# Replacements in a minibinder against ENY2

The target is transcription and mRNA export factor ENY2 from Spirurina.

Target sequence: MSAPSVSKAALERKFIECGERDRMKELLLQRLRESGWVEEVENMCRNCIQNKGIEQVTLEDVLSDVRVRARRAVPDEVKRELMHCIRSFLQQQSGINDL

Starting binder sequence: MSLLEFFRRAQEELDAAEASGEEEPEAEDLSPSELLARQSYQVVRDVPDAVLAGKPPRKRRFLKRLARLFRRHRARQAGMTLEEYEAMEAAAEQ

Computed backbone of the complex, before any changes:
């Protein structure tokens, strides 16, 4: 006899609808402001423009060059905080314990 | 395996799909922890992208400095001083 299982789609939906995803977005923004991430990304943009030359570079060139580096510049401590939020959310959900 | 390890795996898979232009992999085989770690990587990916794309900022100070750098670039492409370009932009926004 198989036990009922929680639908993964229902879990994702609840994660978004209960506001947990939005809380994680706000936490990320706050930590980025506090960590100096904004200044680091400004320097990346400036360096990209200087390296390619003002005459040659487009906005799209700078965005494509900086986007991945900006994502990778998010501190690991912040990532751990986000994972803590997920652990707490999963513990609140009945019948979910895959850790 | 920790949630951070699931997060890193999701990052590798989704970044590889983005780089090759492929659709994101399906999540059929993921446990609940893996699924939400993937969701959290998507947040880490999407928030910086939105800031760089110029969505209405929660902190305008960063965008003001970045926008000035881009306006300086555009003025130079157009053969104008920054002041001339800014005046032109203000008129066009009317």

All structures here are computed, not measured, and so is every verdict on whether a replacement strengthens, weakens or maintains binding.

## Trial 1: R65D

R65D makes a much poorer predicted binder, and the starting design remains the current lead. In helix 3, the binder's R65 forms a salt bridge with target E42, although it also lies near the like-charged target R46. The aspartate holds no steady contact, and packing against target I86 and R21 is lost elsewhere. A short acidic side chain probably suits the neighborhood of target E42 poorly.

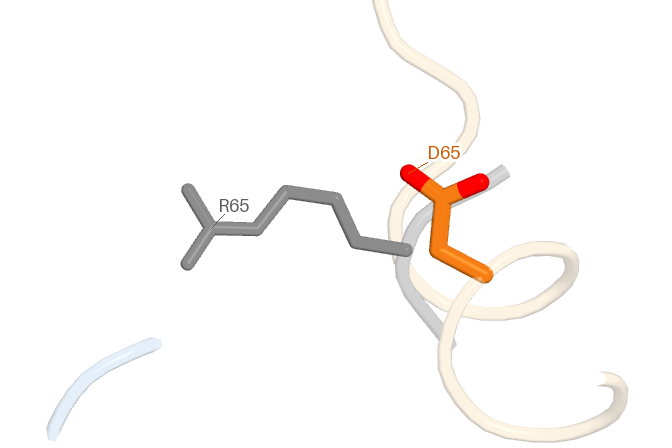
R65D, with the old binder overlaid on the new pose, the old side chain in gray and the new in orange; target residues, blue in close-ups, are too distant to appear here. Each close-up shows one of several predicted models, with close polar atoms joined by dashes; the discussion ignores those that don't recur across predictions.

## Trial 2: V44M

With V44M, predicted binding is far weaker, so valine stays. This helix 2 residue rests against target V74, and methionine keeps that contact while also reaching target L82. The contacts alone do not explain the loss, though the long side chain may fit awkwardly.

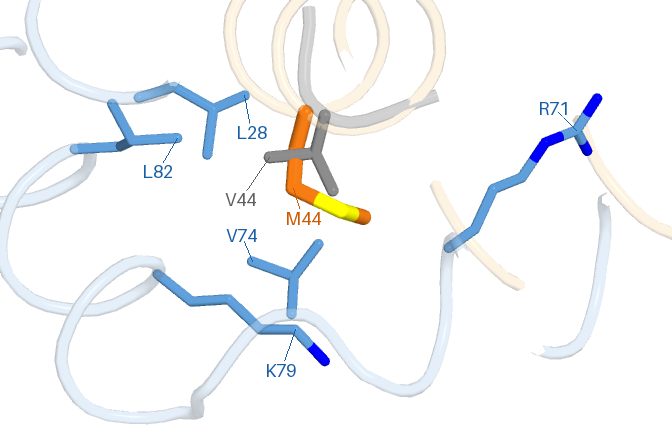
V44M among target L28, R71, V74, K79 and L82.

## Trial 3: A50D, A53Q and K59E

The calculation strongly disfavors A50D, A53Q and K59E together, and none is kept. Neither helix 2 alanine has a steady target contact, while binder K59 in helix 3 lies against the like-charged target R33. Glutamate looks like a natural partner for that arginine, yet the variant cannot be placed reliably on the target. The blame cannot be assigned to any one replacement.

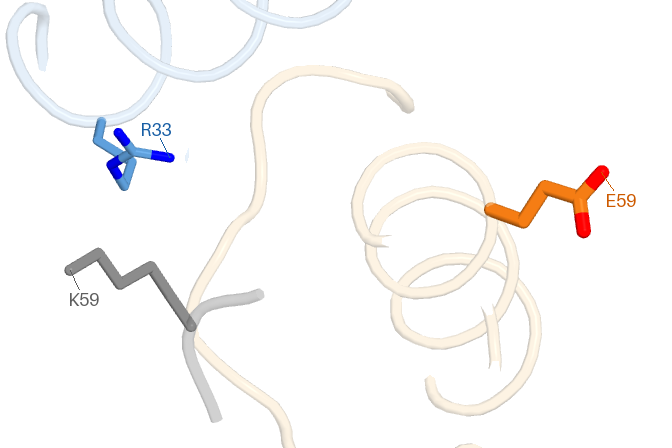
K59E beside target R33, with the variant overlaid on the earlier design's pose.

## Trial 4: Q42R

Q42R is expected to enhance affinity, and the variant becomes the current lead. The glutamine in helix 2 has no lasting target contact, whereas arginine just reaches target E12. Binder Q39 also gains packing against that glutamate. A positive charge near an acidic residue plausibly helps, although the direct contact is light in this model.

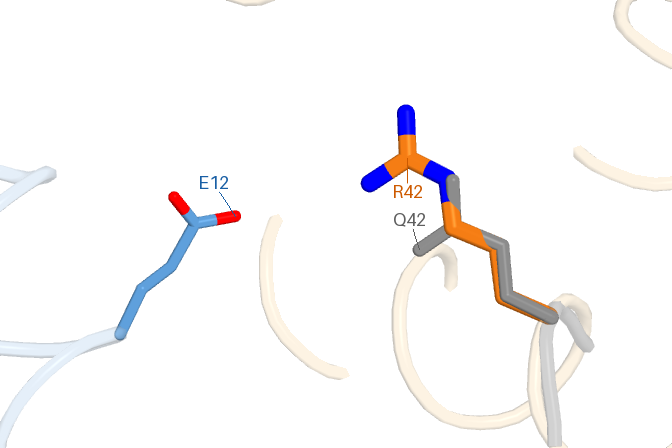
Q42R next to target E12.

## Trial 5: S40V

The modelled interface deteriorates sharply with S40V, which is discarded. The serine in helix 2 only grazes target M24, M83 and I86. These nonpolar neighbors might seem to invite valine, but no dependable bound arrangement emerges. There may be too little room for a branched side chain.

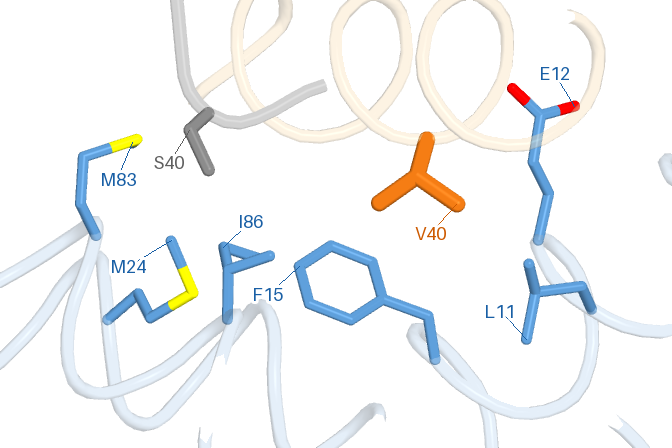
S40V overlaid on the earlier design's pose, near target F15, M24, M83 and I86.

## Trial 6: P48A

P48A is expected to reduce affinity greatly, and the current lead keeps its proline. That residue sits in helix 2 against target W37. With alanine, the binder's placement becomes uncertain, so there are no new contacts to show why this sequence tolerates the change so badly.

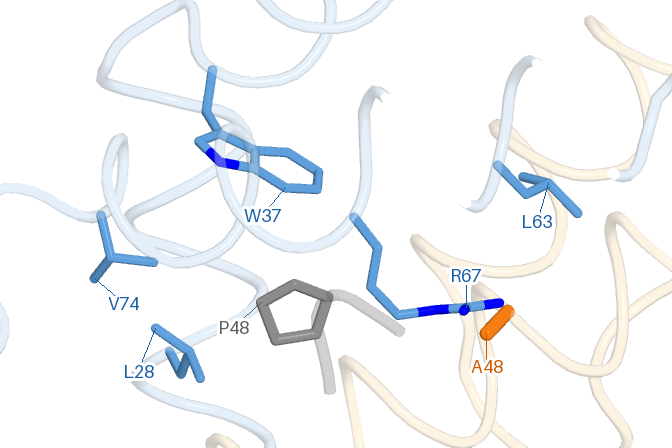
P48A overlaid on the earlier design's pose, with target L28, W37, L63, R67 and V74.

## Trial 7: K59F

K59F gives a better predicted binder and is carried forward. In the current lead, this helix 3 lysine has no steady partner. Phenylalanine settles against target V41 and E42, while neighboring binder R58 gains packing with target V38 and salt bridges to target E39 and E42. Farther along the helix, binder L66 loses target C45 and binder F70 loses target V62. The ring probably anchors the helix on nonpolar surface, in a position that lets the arginine reach the acidic residues.

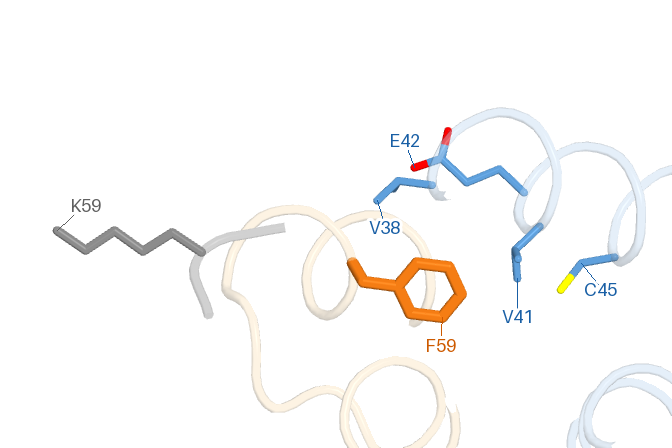
K59F with target V38, V41, E42 and C45, the old binder overlaid on the new pose.

## Trial 8: P56D

Predicted binding is essentially unchanged by P56D, and it is not adopted. The loop proline brushes target R33, and aspartate turns this into a salt bridge. Some packing is gained elsewhere, but binder E18 loses its salt bridge to target R71. The gains and the loss may cancel.

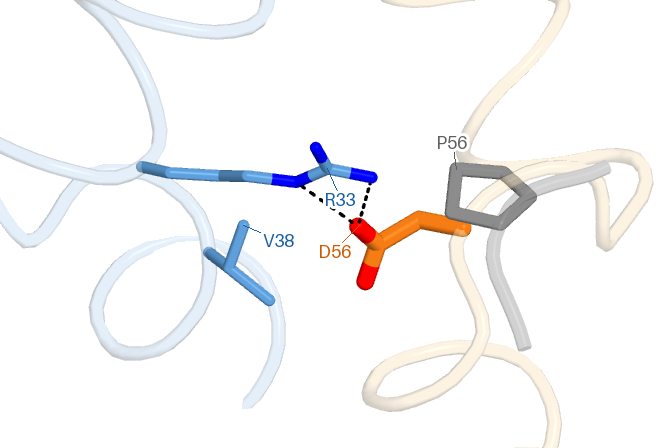
P56D near target R33 and V38.

## Trial 9: L35F

The calculation is indifferent to L35F, so the current lead stands. Leucine in helix 2 touches target K8 and E12, and phenylalanine extends this to target L11 and L90. Among other shifts, binder L36 gives up its own contact with target L90. The larger ring may partly be taking over surface that was already covered.

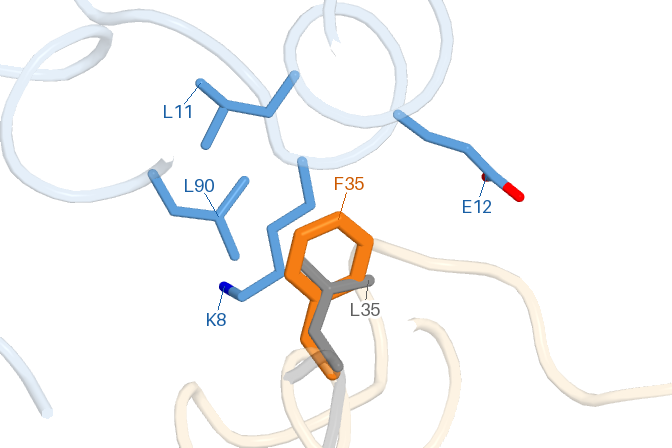
L35F among target K8, L11, E12 and L90.

## Trial 10: R38V, P48A and L69R

With R38V, P48A and L69R, the modelled interface improves, and all three enter the current lead. In helix 2, valine at position 38 gives up the arginine's salt bridge to target E12, and alanine at 48 keeps the proline's contact with target W37 but not with target R71. In helix 3, leucine's packing against target I54 gives way to an arginine that only skims target I49 and I54.

Elsewhere, binder Y41 gains a hydrogen bond to target R71, binder L4 gains packing with target M83, and binder V44 shifts from target V74 to L28. Since the replaced residues mostly lose contacts, the benefit may come from a resettling of the interface, and no single replacement can be credited. P48A alone is strongly disfavored in trial 6, before K59F is present, so its effect appears to depend on the surrounding sequence.

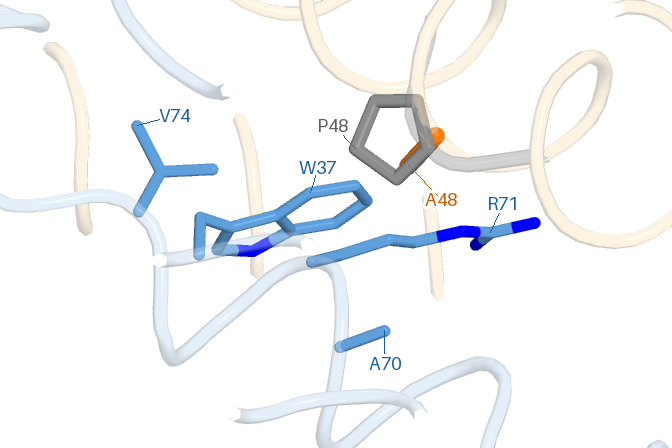
P48A with target W37, A70, R71 and V74.

## Trial 11: D49T, R58G and F59V

Predicted binding is weaker with D49T, R58G and F59V, and the set is dropped. In the current lead, binder D49 in helix 2 forms salt bridges with target R67 and R71, binder R58 does so with target E39 and E42, and binder F59 lies against target V41 and E42. All three new residues make only glancing contacts. Lost charge pairing and lost ring packing are both plausible causes, but this trial cannot separate them.

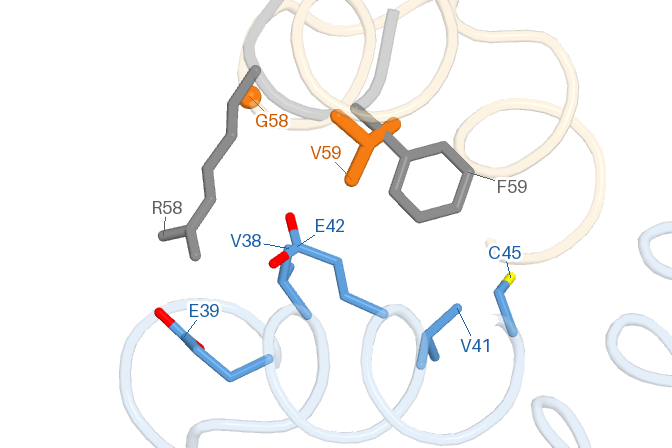
F59V and R58G facing target V38, E39, V41, E42 and C45.

## Trial 12: F59S

F59S yields a far poorer predicted binder, so phenylalanine is retained. Without the ring that covers target V41 and E42, the binder has no reliably modelled position on the target. Together with trial 7, this suggests that the site needs nonpolar bulk, which a small polar serine cannot supply.

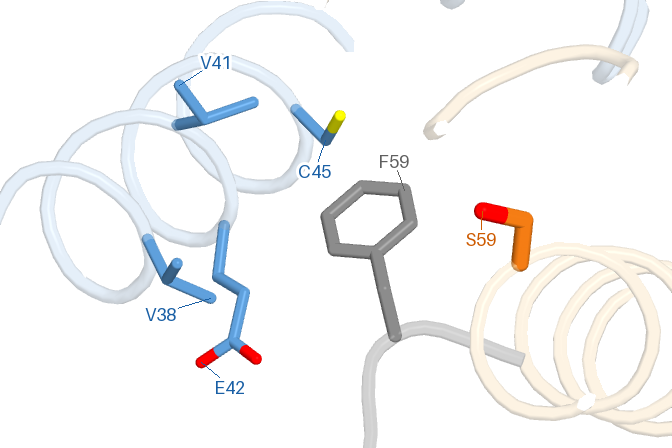
F59S overlaid on the earlier design's pose, beside target V38, V41, E42 and C45.

## Trial 13: R58Y

R58Y leaves expected affinity about where it is and is not taken up. The arginine's salt bridges to target E39 and E42 are exchanged for tyrosine packing against target R33 and V38. Binder L52 also gains target V66, while binder Y41 loses its hydrogen bond to target R71. At this position, aromatic packing seems able to stand in for charge pairing.

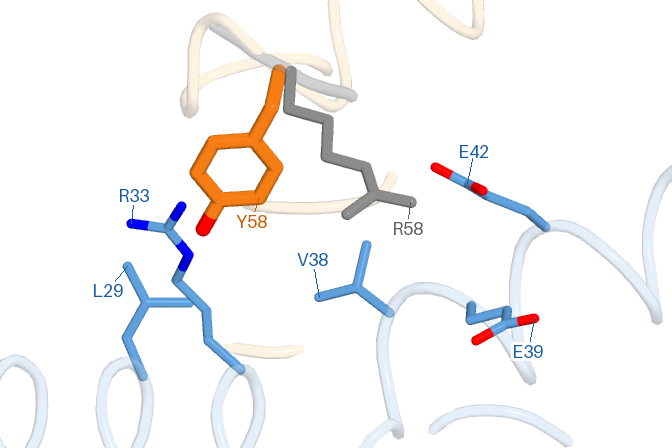
R58Y among target L29, R33, V38, E39 and E42.

## Trial 14: F7Y, V44L and D49L

F7Y, V44L and D49L give a comparable predicted binder, and the current lead is unchanged. In helix 1, tyrosine lies against target K79 and M83 just as phenylalanine does. Leucine at 44 keeps target L28 and adds target R71 and V74, whereas leucine at 49 loses the salt bridges to target R67 and R71. Added packing may offset the lost charge pairs. Despite the result with methionine, position 44 can accept a larger residue, at least in this combination.

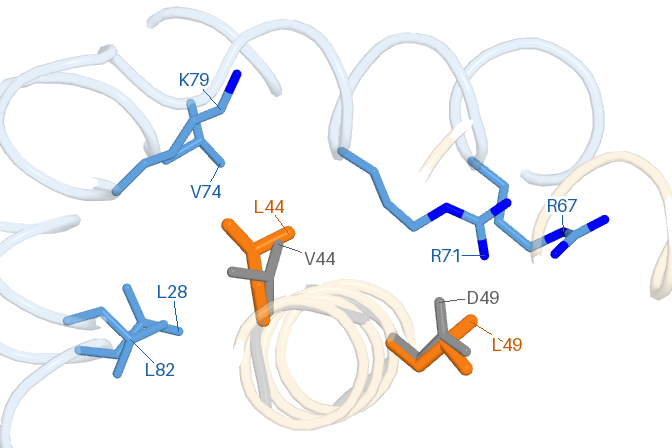
V44L and D49L with target L28, R67, R71, V74, K79 and L82.

## Trial 15: H73K

H73K is neither favored nor disfavored by the calculation, and histidine stays. Both side chains reach from helix 3 to target I54 and E55. Lysine adds hydrogen bonds to the backbone of target I54 and V57, and binder R76 gains a salt bridge with target E55. These polar contacts may only repay the cost of shedding water and ordering flexible side chains.

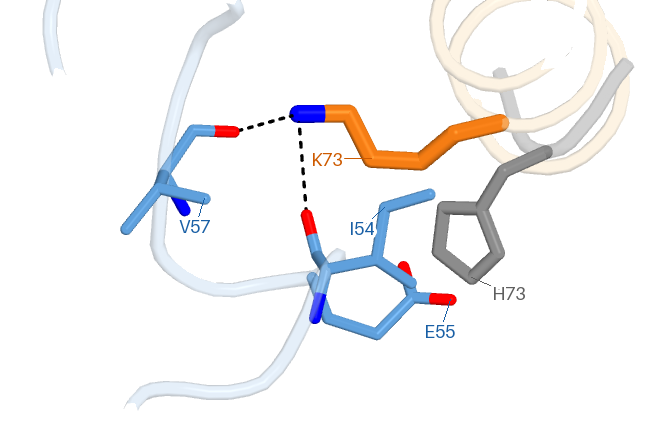
H73K beside target I54, E55 and V57.

## Trial 16: L66A

Predicted binding holds steady with L66A, which is not carried forward. The helix 3 leucine touches target I49 and L59, and alanine retains only the latter. Binder F59 meanwhile gains target L63. The full bulk of leucine appears dispensable, perhaps because nearby packing adjusts.

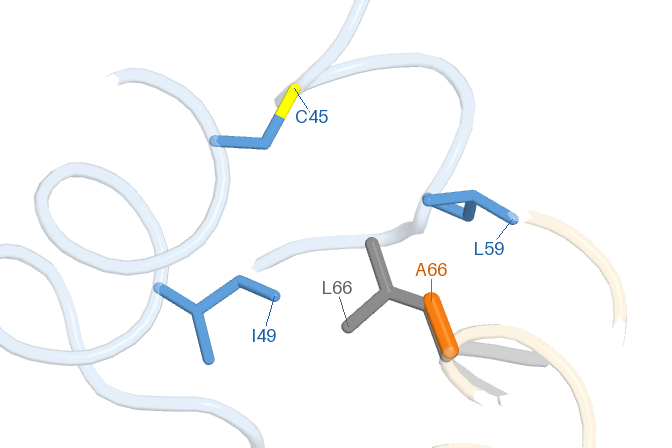
L66A near target C45, I49 and L59.

## Trial 17: R76K

R76K has no appreciable effect on expected affinity, so arginine remains. Neither side chain at this helix 3 position holds a steady target contact, which fits a neutral result for a replacement that preserves charge.

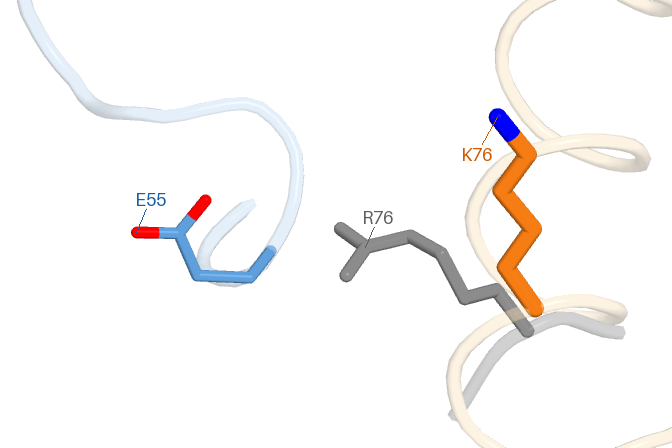
R76K with target E55.

## Trial 18: D15L

The modelled interface is about as good with D15L as without it, and the current lead is kept. Aspartate in helix 1 forms salt bridges with target R71 and R72, whereas leucine leans on target V68. Binder E12 picks up a salt bridge to target R72, which may help compensate.

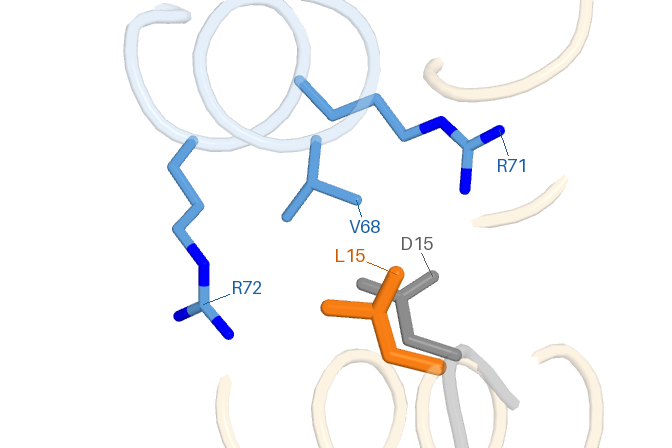
D15L near target V68, R71 and R72.

## The resulting design

The best design is the one from trial 10, carrying R38V, Q42R, P48A, K59F and L69R. It is a far better predicted binder than the start, and its interface is modelled with confidence.

Final binder sequence: MSLLEFFRRAQEELDAAEASGEEEPEAEDLSPSELLAVQSYRVVRDVADAVLAGKPPRFRRFLKRLARRFRRHRARQAGMTLEEYEAMEAAAEQ

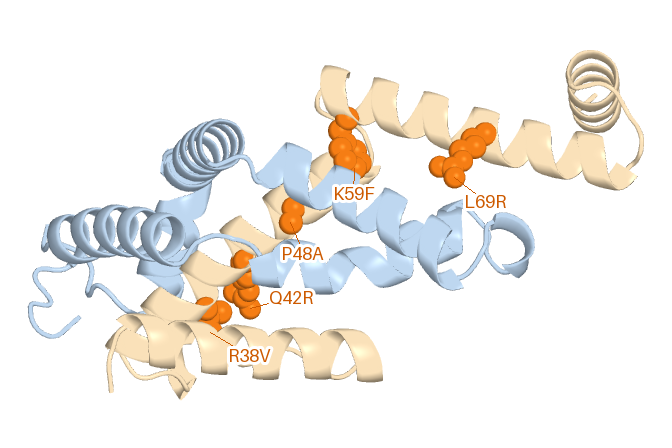
The whole final complex, with the target in pale blue, the binder in pale orange and side chains that differ from the start as orange spheres.

## What the predictions favor against ENY2

The predictions favor nonpolar packing from all three binder helices. In helix 1, L3, L4 and F7 gather around target M83. In helix 2, L36 meets target M83 and I86, while binder V43, V44 and V47 cover target F15, M24, L28 and L29, and binder A48 and V51 meet target W37. In helix 3, F59 covers target V41 and E42, with binder F62 on target C45 and binder F70 on target I49, I54 and L59. The aromatic ring at binder position 59 has the clearest support, and many of the other positions are not varied in these trials.

Around this core, the models favor complementary charge. Binder R42 forms a salt bridge with target E12 in the final model, and binder D15, E18 and D49 face the patch of target R67, R71 and R72. Binder R58 pairs with target E39 and E42. Some of these pairs can be traded for packing, as at binder positions 15 and 58, with little predicted change.

The calculations argue against serine at binder position 59, valine at 40, methionine at 44 and aspartate at 65. They also disfavor the combinations A50D/A53Q/K59E and D49T/R58G/F59V. Alanine at 48 is supported only alongside the other retained replacements. Extra contacts at binder positions 35, 56 and 73 bring no clear gain in predicted affinity.